Q: What surface of the target does this nanobody cover?

A: A mostly helical patch of the Ti-type conjugative transfer relaxase TraA from Sphingobium yanoikuyae, where polar and hydrophobic side chains mix. The structures and binding effects described here may be plausible, but all are computed, not measured.

Q: The target, possibly one domain of the protein, is: MKGGIHRISSDRFIADWQSSDSQRQALSRSGDHNASGKVREAMAGMAKGLERDPQLESLLRNRTQELGLSSQSGQSLSQDLQRHLGRSLGRGLGL

The starting nanobody, numbered sequentially along its chain, is: DVQLQASGGGSVQAGGSLRLSCVASQNIPGPVPMGWYRQVPGSQRERVALILYLRTIFAGSVEGRFTISRDNAKNSIYLQMNNLKPEDSAVYYCRAFQYGDYWGQGTQVTVSS

What comes of V to I at position 32 with Q to N at position 98?

A: V32, in CDR1, grazes target Q23, while Q98, in CDR3, has no steady partner. Predicted binding is essentially unchanged. Neither new residue holds a contact, and the starting design remains the incumbent, the best so far, on which each round builds.

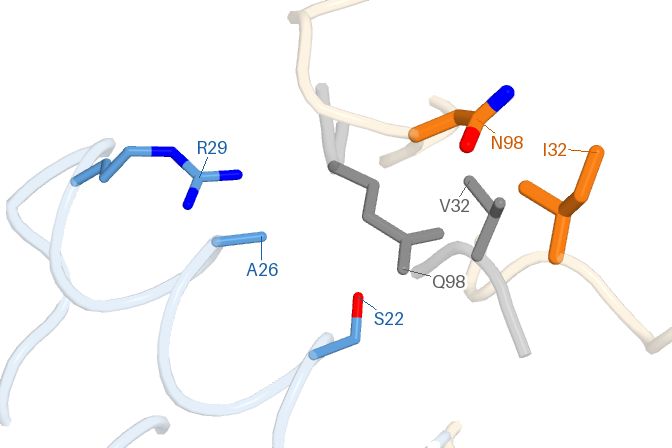
V to I at position 32 and Q to N at position 98, with old side chains gray, new ones orange and target S22, A26 and R29 blue. In every panel, a dashed line is a polar contact in that particular model; the discussion ignores those that don't recur across predictions.

Q: And L to Y at position 54?

A: L54, in CDR2, lightly brushes target D16, S20 and M46. Predicted affinity is lower. No reliable pose emerges, though tyrosine may be too bulky here.

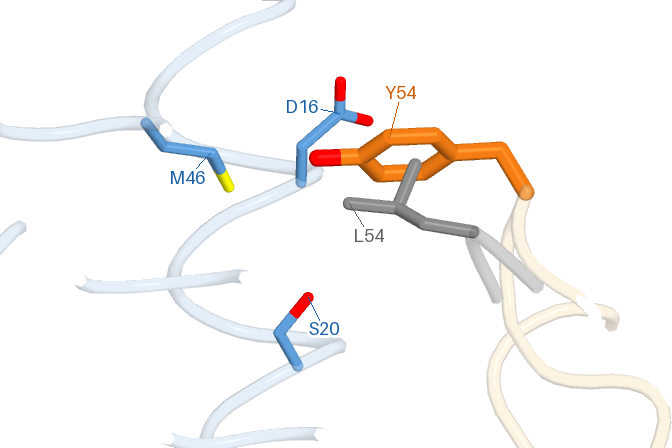
L to Y at position 54, with target D16, S20 and M46.

Q: What about R to L at position 95?

A: R95, in CDR3, only just reaches target S30. The replacement is expected to reduce affinity. The variant's placement is uncertain, and that faint original contact does not explain the loss.

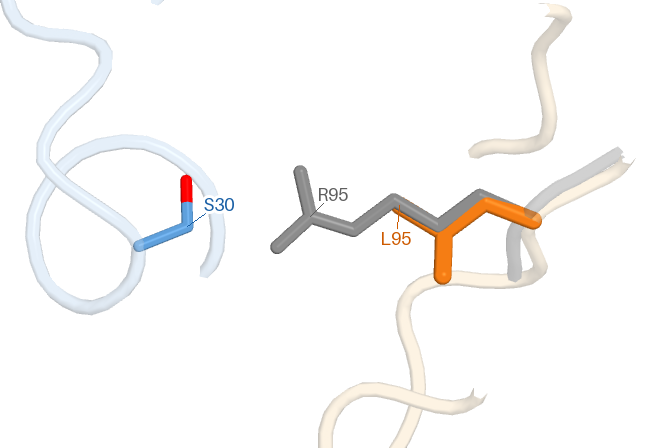
R to L at position 95, laid onto the earlier pose beside target S30.

Q: How does P to S at position 31 fare?

A: P31 rests against target S19, and its backbone hydrogen-bonds to target Q23. Serine is predicted to be tolerated, but is not adopted. It loses the S19 contact and keeps the backbone bond, suggesting the proline ring is dispensable.

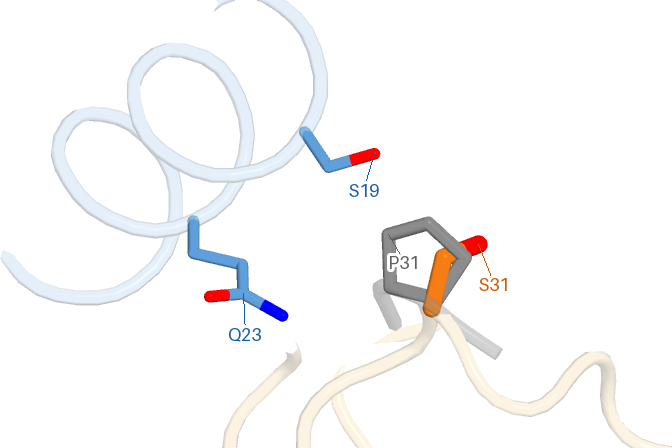
P to S at position 31, with target S19 and Q23.

Q: And P to K at position 31 with F to W at position 97?

A: P31 meets target S19 and Q23, while F97, in CDR3, lies against target A26 and L27. Predicted binding is reduced. The pose is unreliable, and either larger side chain could be responsible.

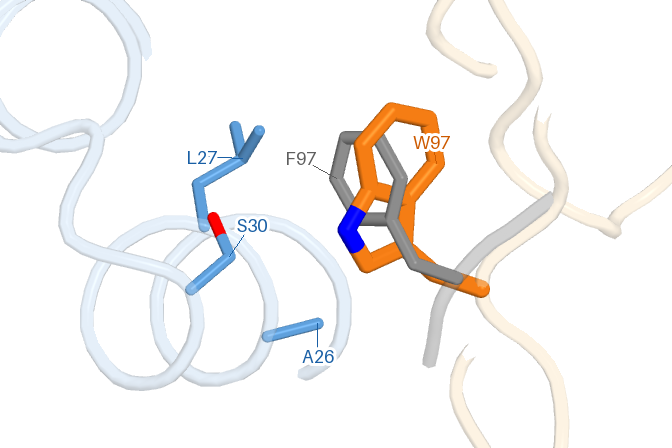
F to W at position 97, laid onto the earlier pose beside target A26, L27 and S30.

Q: What does Y to V at position 53 do?

A: Y53, in CDR2, contacts target D16 and S19, hydrogen-bonding to D16 and, through its backbone, to Q23. Predicted affinity is much higher, and this becomes the incumbent. Valine keeps the backbone bond and touches D16 and Q23, while neighboring L54 settles against target S20, A42 and M43. Removing the ring probably lets the loop seat its leucine on that largely hydrophobic surface.

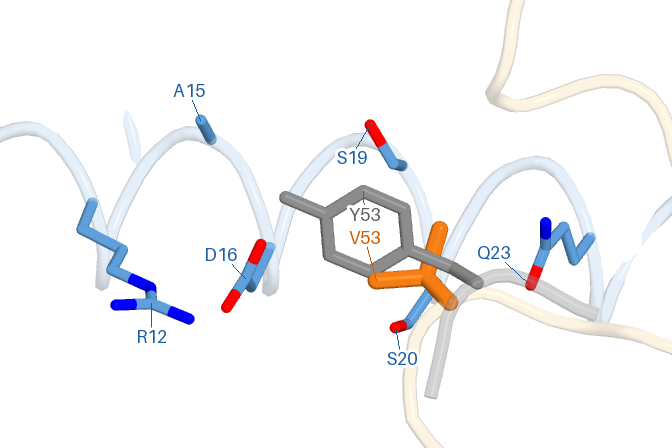
Y to V at position 53, with target D16, S19, S20 and Q23.

Q: And G to T at position 30 with L to Y at position 52?

A: G30 skims target Q23, and L52 leans on target Q23 and L27. The pair is predicted to be severely damaging. No dependable pose results; both add bulk near Q23, so either might crowd it.

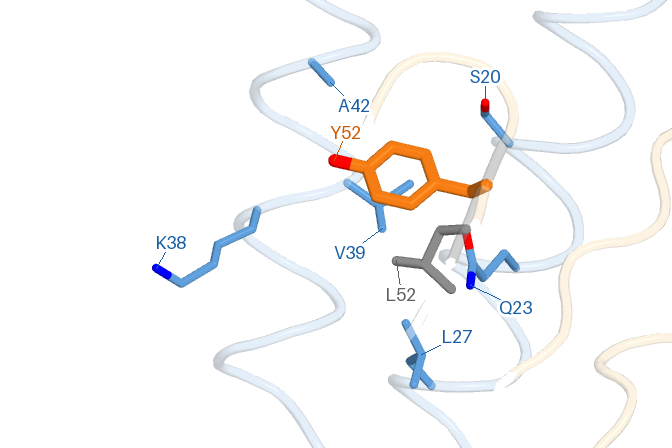
L to Y at position 52, with target Q23, L27, V39 and A42.

Q: What about V to K at position 53 with Y to A at position 99?

A: V53 touches target D16 and Q23, whereas Y99 has no lasting contact. Predicted binding is greatly reduced. Lysine forms a salt bridge with D16, but the backbone bond to Q23 disappears, and binder L54 trades target S20, A42 and M43 for D16. The charge pair may not repay that lost fit, although the alanine could also contribute.

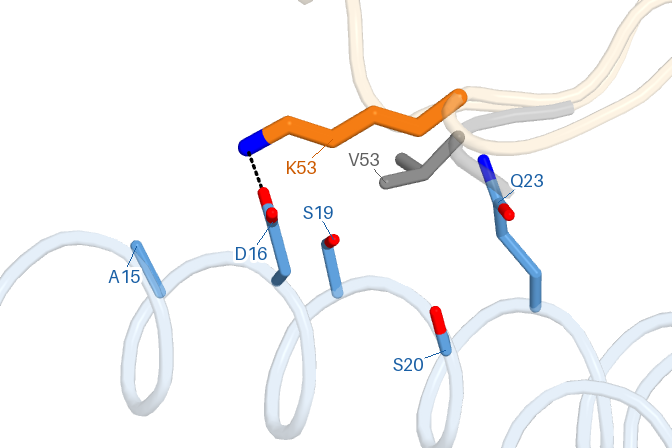
V to K at position 53, with target D16, S20 and Q23.

Q: And V to Q at position 53?

A: Compared with valine against target D16 and Q23, predicted affinity is about level, so V53 stays. Glutamine hydrogen-bonds to target D16 and S19 and keeps the Q23 backbone bond, while binder L54 and R55 gain contact with target D16 and A42, respectively. The new bonds may merely offset the cost of shedding water.

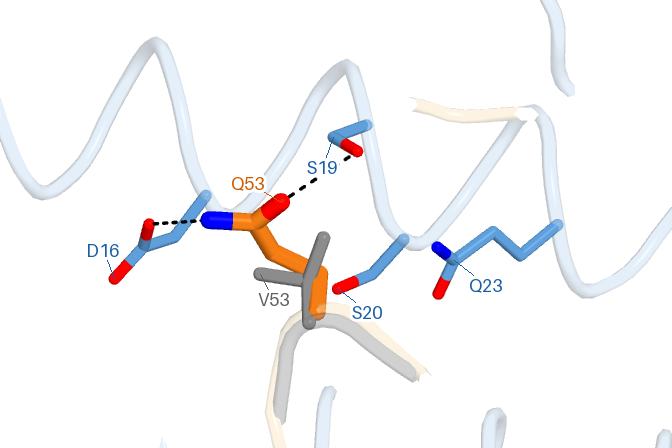
V to Q at position 53, with target D16, S19 and Q23.

Q: What happens with Q to N at position 98 alone?

A: Q98 still has no stable partner. The replacement is expected to enhance affinity, and joins V53 in the incumbent. Asparagine makes no steady contact here either, so contacts do not explain the gain. In the first round it brought no benefit, but came alongside I32 and Y53.

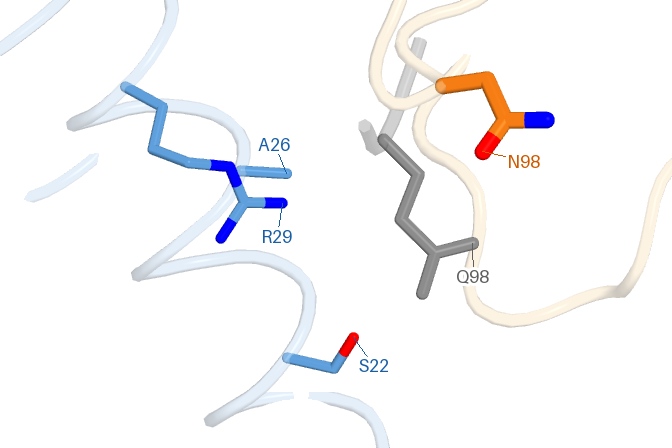
Q to N at position 98, with target S22, A26 and R29.

Q: And L to I at position 52 with I to L at position 57?

A: L52 sits against target Q23 and L27, and I57 against target A35 and K38. Predicted affinity is far lower, with no trustworthy pose. Only the branching changes, so shape probably matters at one or both positions.

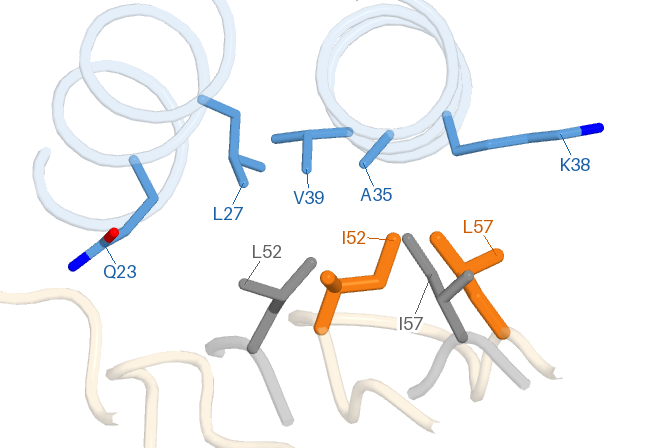
L to I at position 52 and I to L at position 57, with target Q23, L27, A35 and K38.

Q: How about G to Y at position 30?

A: G30 has only a glancing contact with target Q23. Tyrosine is expected to reduce affinity sharply. It just brushes target S19, which explains little; perhaps the loop cannot accommodate a large ring.

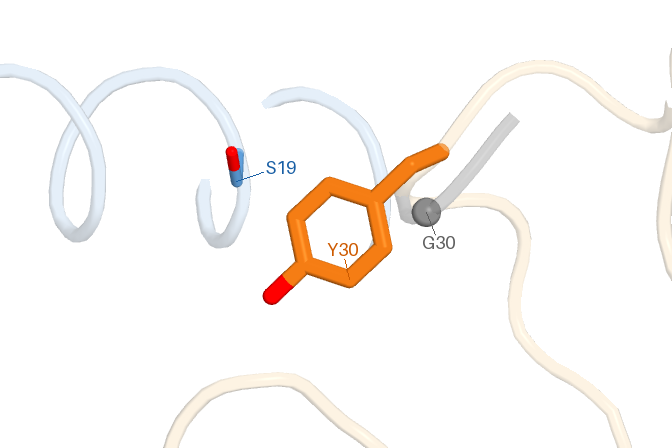
G to Y at position 30, with target S19.

Q: And P to S at position 31 with P to V at position 33?

A: P31 contacts target S19 and bonds to Q23, while P33 touches target Q23 and A26. Predicted binding is improved, and both replacements enter the incumbent. S31 rests on S19, and V33 meets Q23 and target L27, which binder L52 releases. The backbones of binder G30 and V32 now bond to Q23, and F97 picks up A26. Losing the rigid prolines may let CDR1 resettle. Serine alone made little difference earlier, but valine is never tested separately.

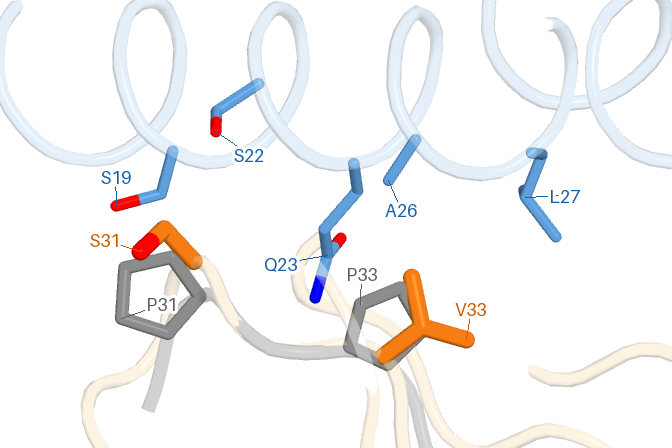
P to S at position 31 and P to V at position 33, with target S19, Q23, A26 and L27.

Q: What about G to D at position 30 with L to F at position 54?

A: The G30 backbone bonds to target Q23, and L54 nestles among target S20, A42, M43 and M46. This pair is predicted to be damaging. Those contacts persist and phenylalanine adds target D16, but binder R47 loses a hydrogen bond to target N34, and binder R55 nears the likewise positive target K38. The ring may shift the binder, though aspartate could share the blame.

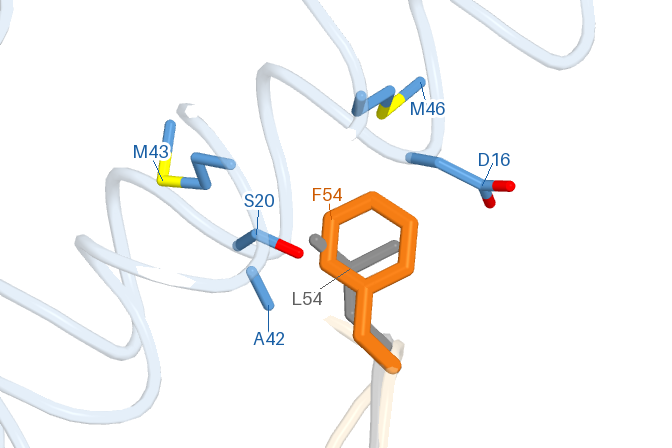
L to F at position 54, with target D16, S20, A42, M43 and M46.

Q: And G to S at position 30?

A: Glycine offers only its backbone bond to target Q23. Predicted binding is about the same, so G30 stays. Serine keeps that bond and adds one to target S19, apparently fitting without net benefit.

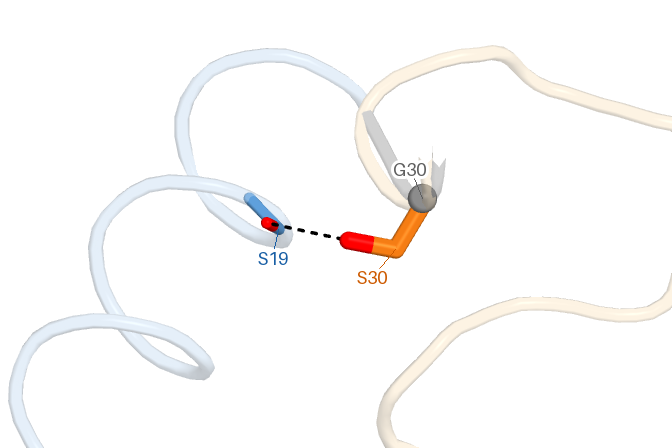
G to S at position 30, with target S19.

Q: What does V to N at position 32 do?

A: V32 also bonds to target Q23 through its backbone. Asparagine is predicted to be tolerated, leaving the incumbent in place. That bond survives, probably because it needs no particular side chain. Elsewhere, binder Y99 gains a hydrogen bond to target S22, but CDR3 loses contacts with target L27 and R29, and binder R55 approaches target K38.

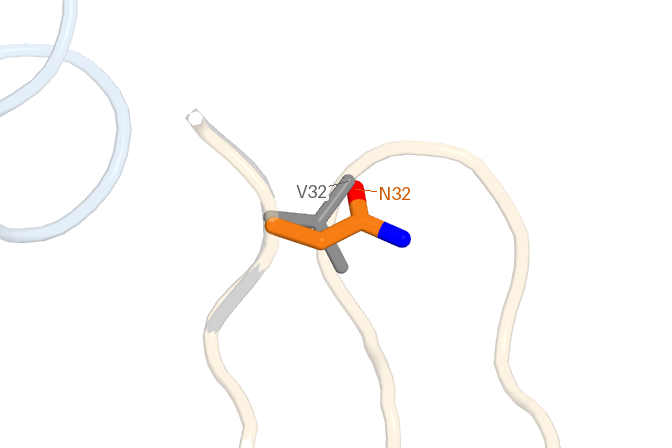
V to N at position 32, with no target residue close enough to draw.

Q: Which design is best overall?

A: The one carrying S31, V33, V53 and N98, with a confidently modelled interface and far higher predicted affinity than the start: DVQLQASGGGSVQAGGSLRLSCVASQNIPGSVVMGWYRQVPGSQRERVALILVLRTIFAGSVEGRFTISRDNAKNSIYLQMNNLKPEDSAVYYCRAFNYGDYWGQGTQVTVSS

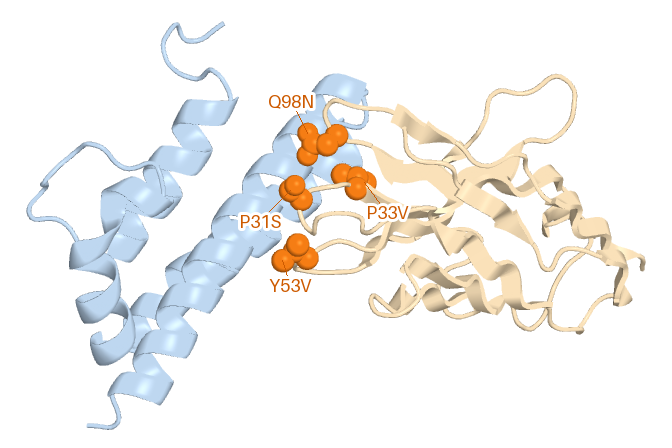
The whole final complex, target pale blue and binder pale orange, with side chains that differ from the start as orange spheres.

Q: What does this target want from a binder?

A: The predictions favor backbone hydrogen bonds to target Q23, from binder positions 30, 32 and 53, surrounded by hydrophobic side chains. L54 covers target A42, M43 and M46; V33 and F97 share target L27; L52 meets Q23; and I57 lies on target A35 and K38. Polar contacts complete the final model: R47 pairs with target D32, and N98 hydrogen-bonds to target S22 and R29.

They also favor glycine or serine at position 30, valine or glutamine at 53, a CDR1 without prolines at 31 and 33, and keeping R95. They disfavor aromatic rings at 30, 53 and 54, and swapping the branching at 52 and 57 together. An added hydrogen bond or salt bridge is no guarantee of higher predicted affinity, especially if L54 loses its seat.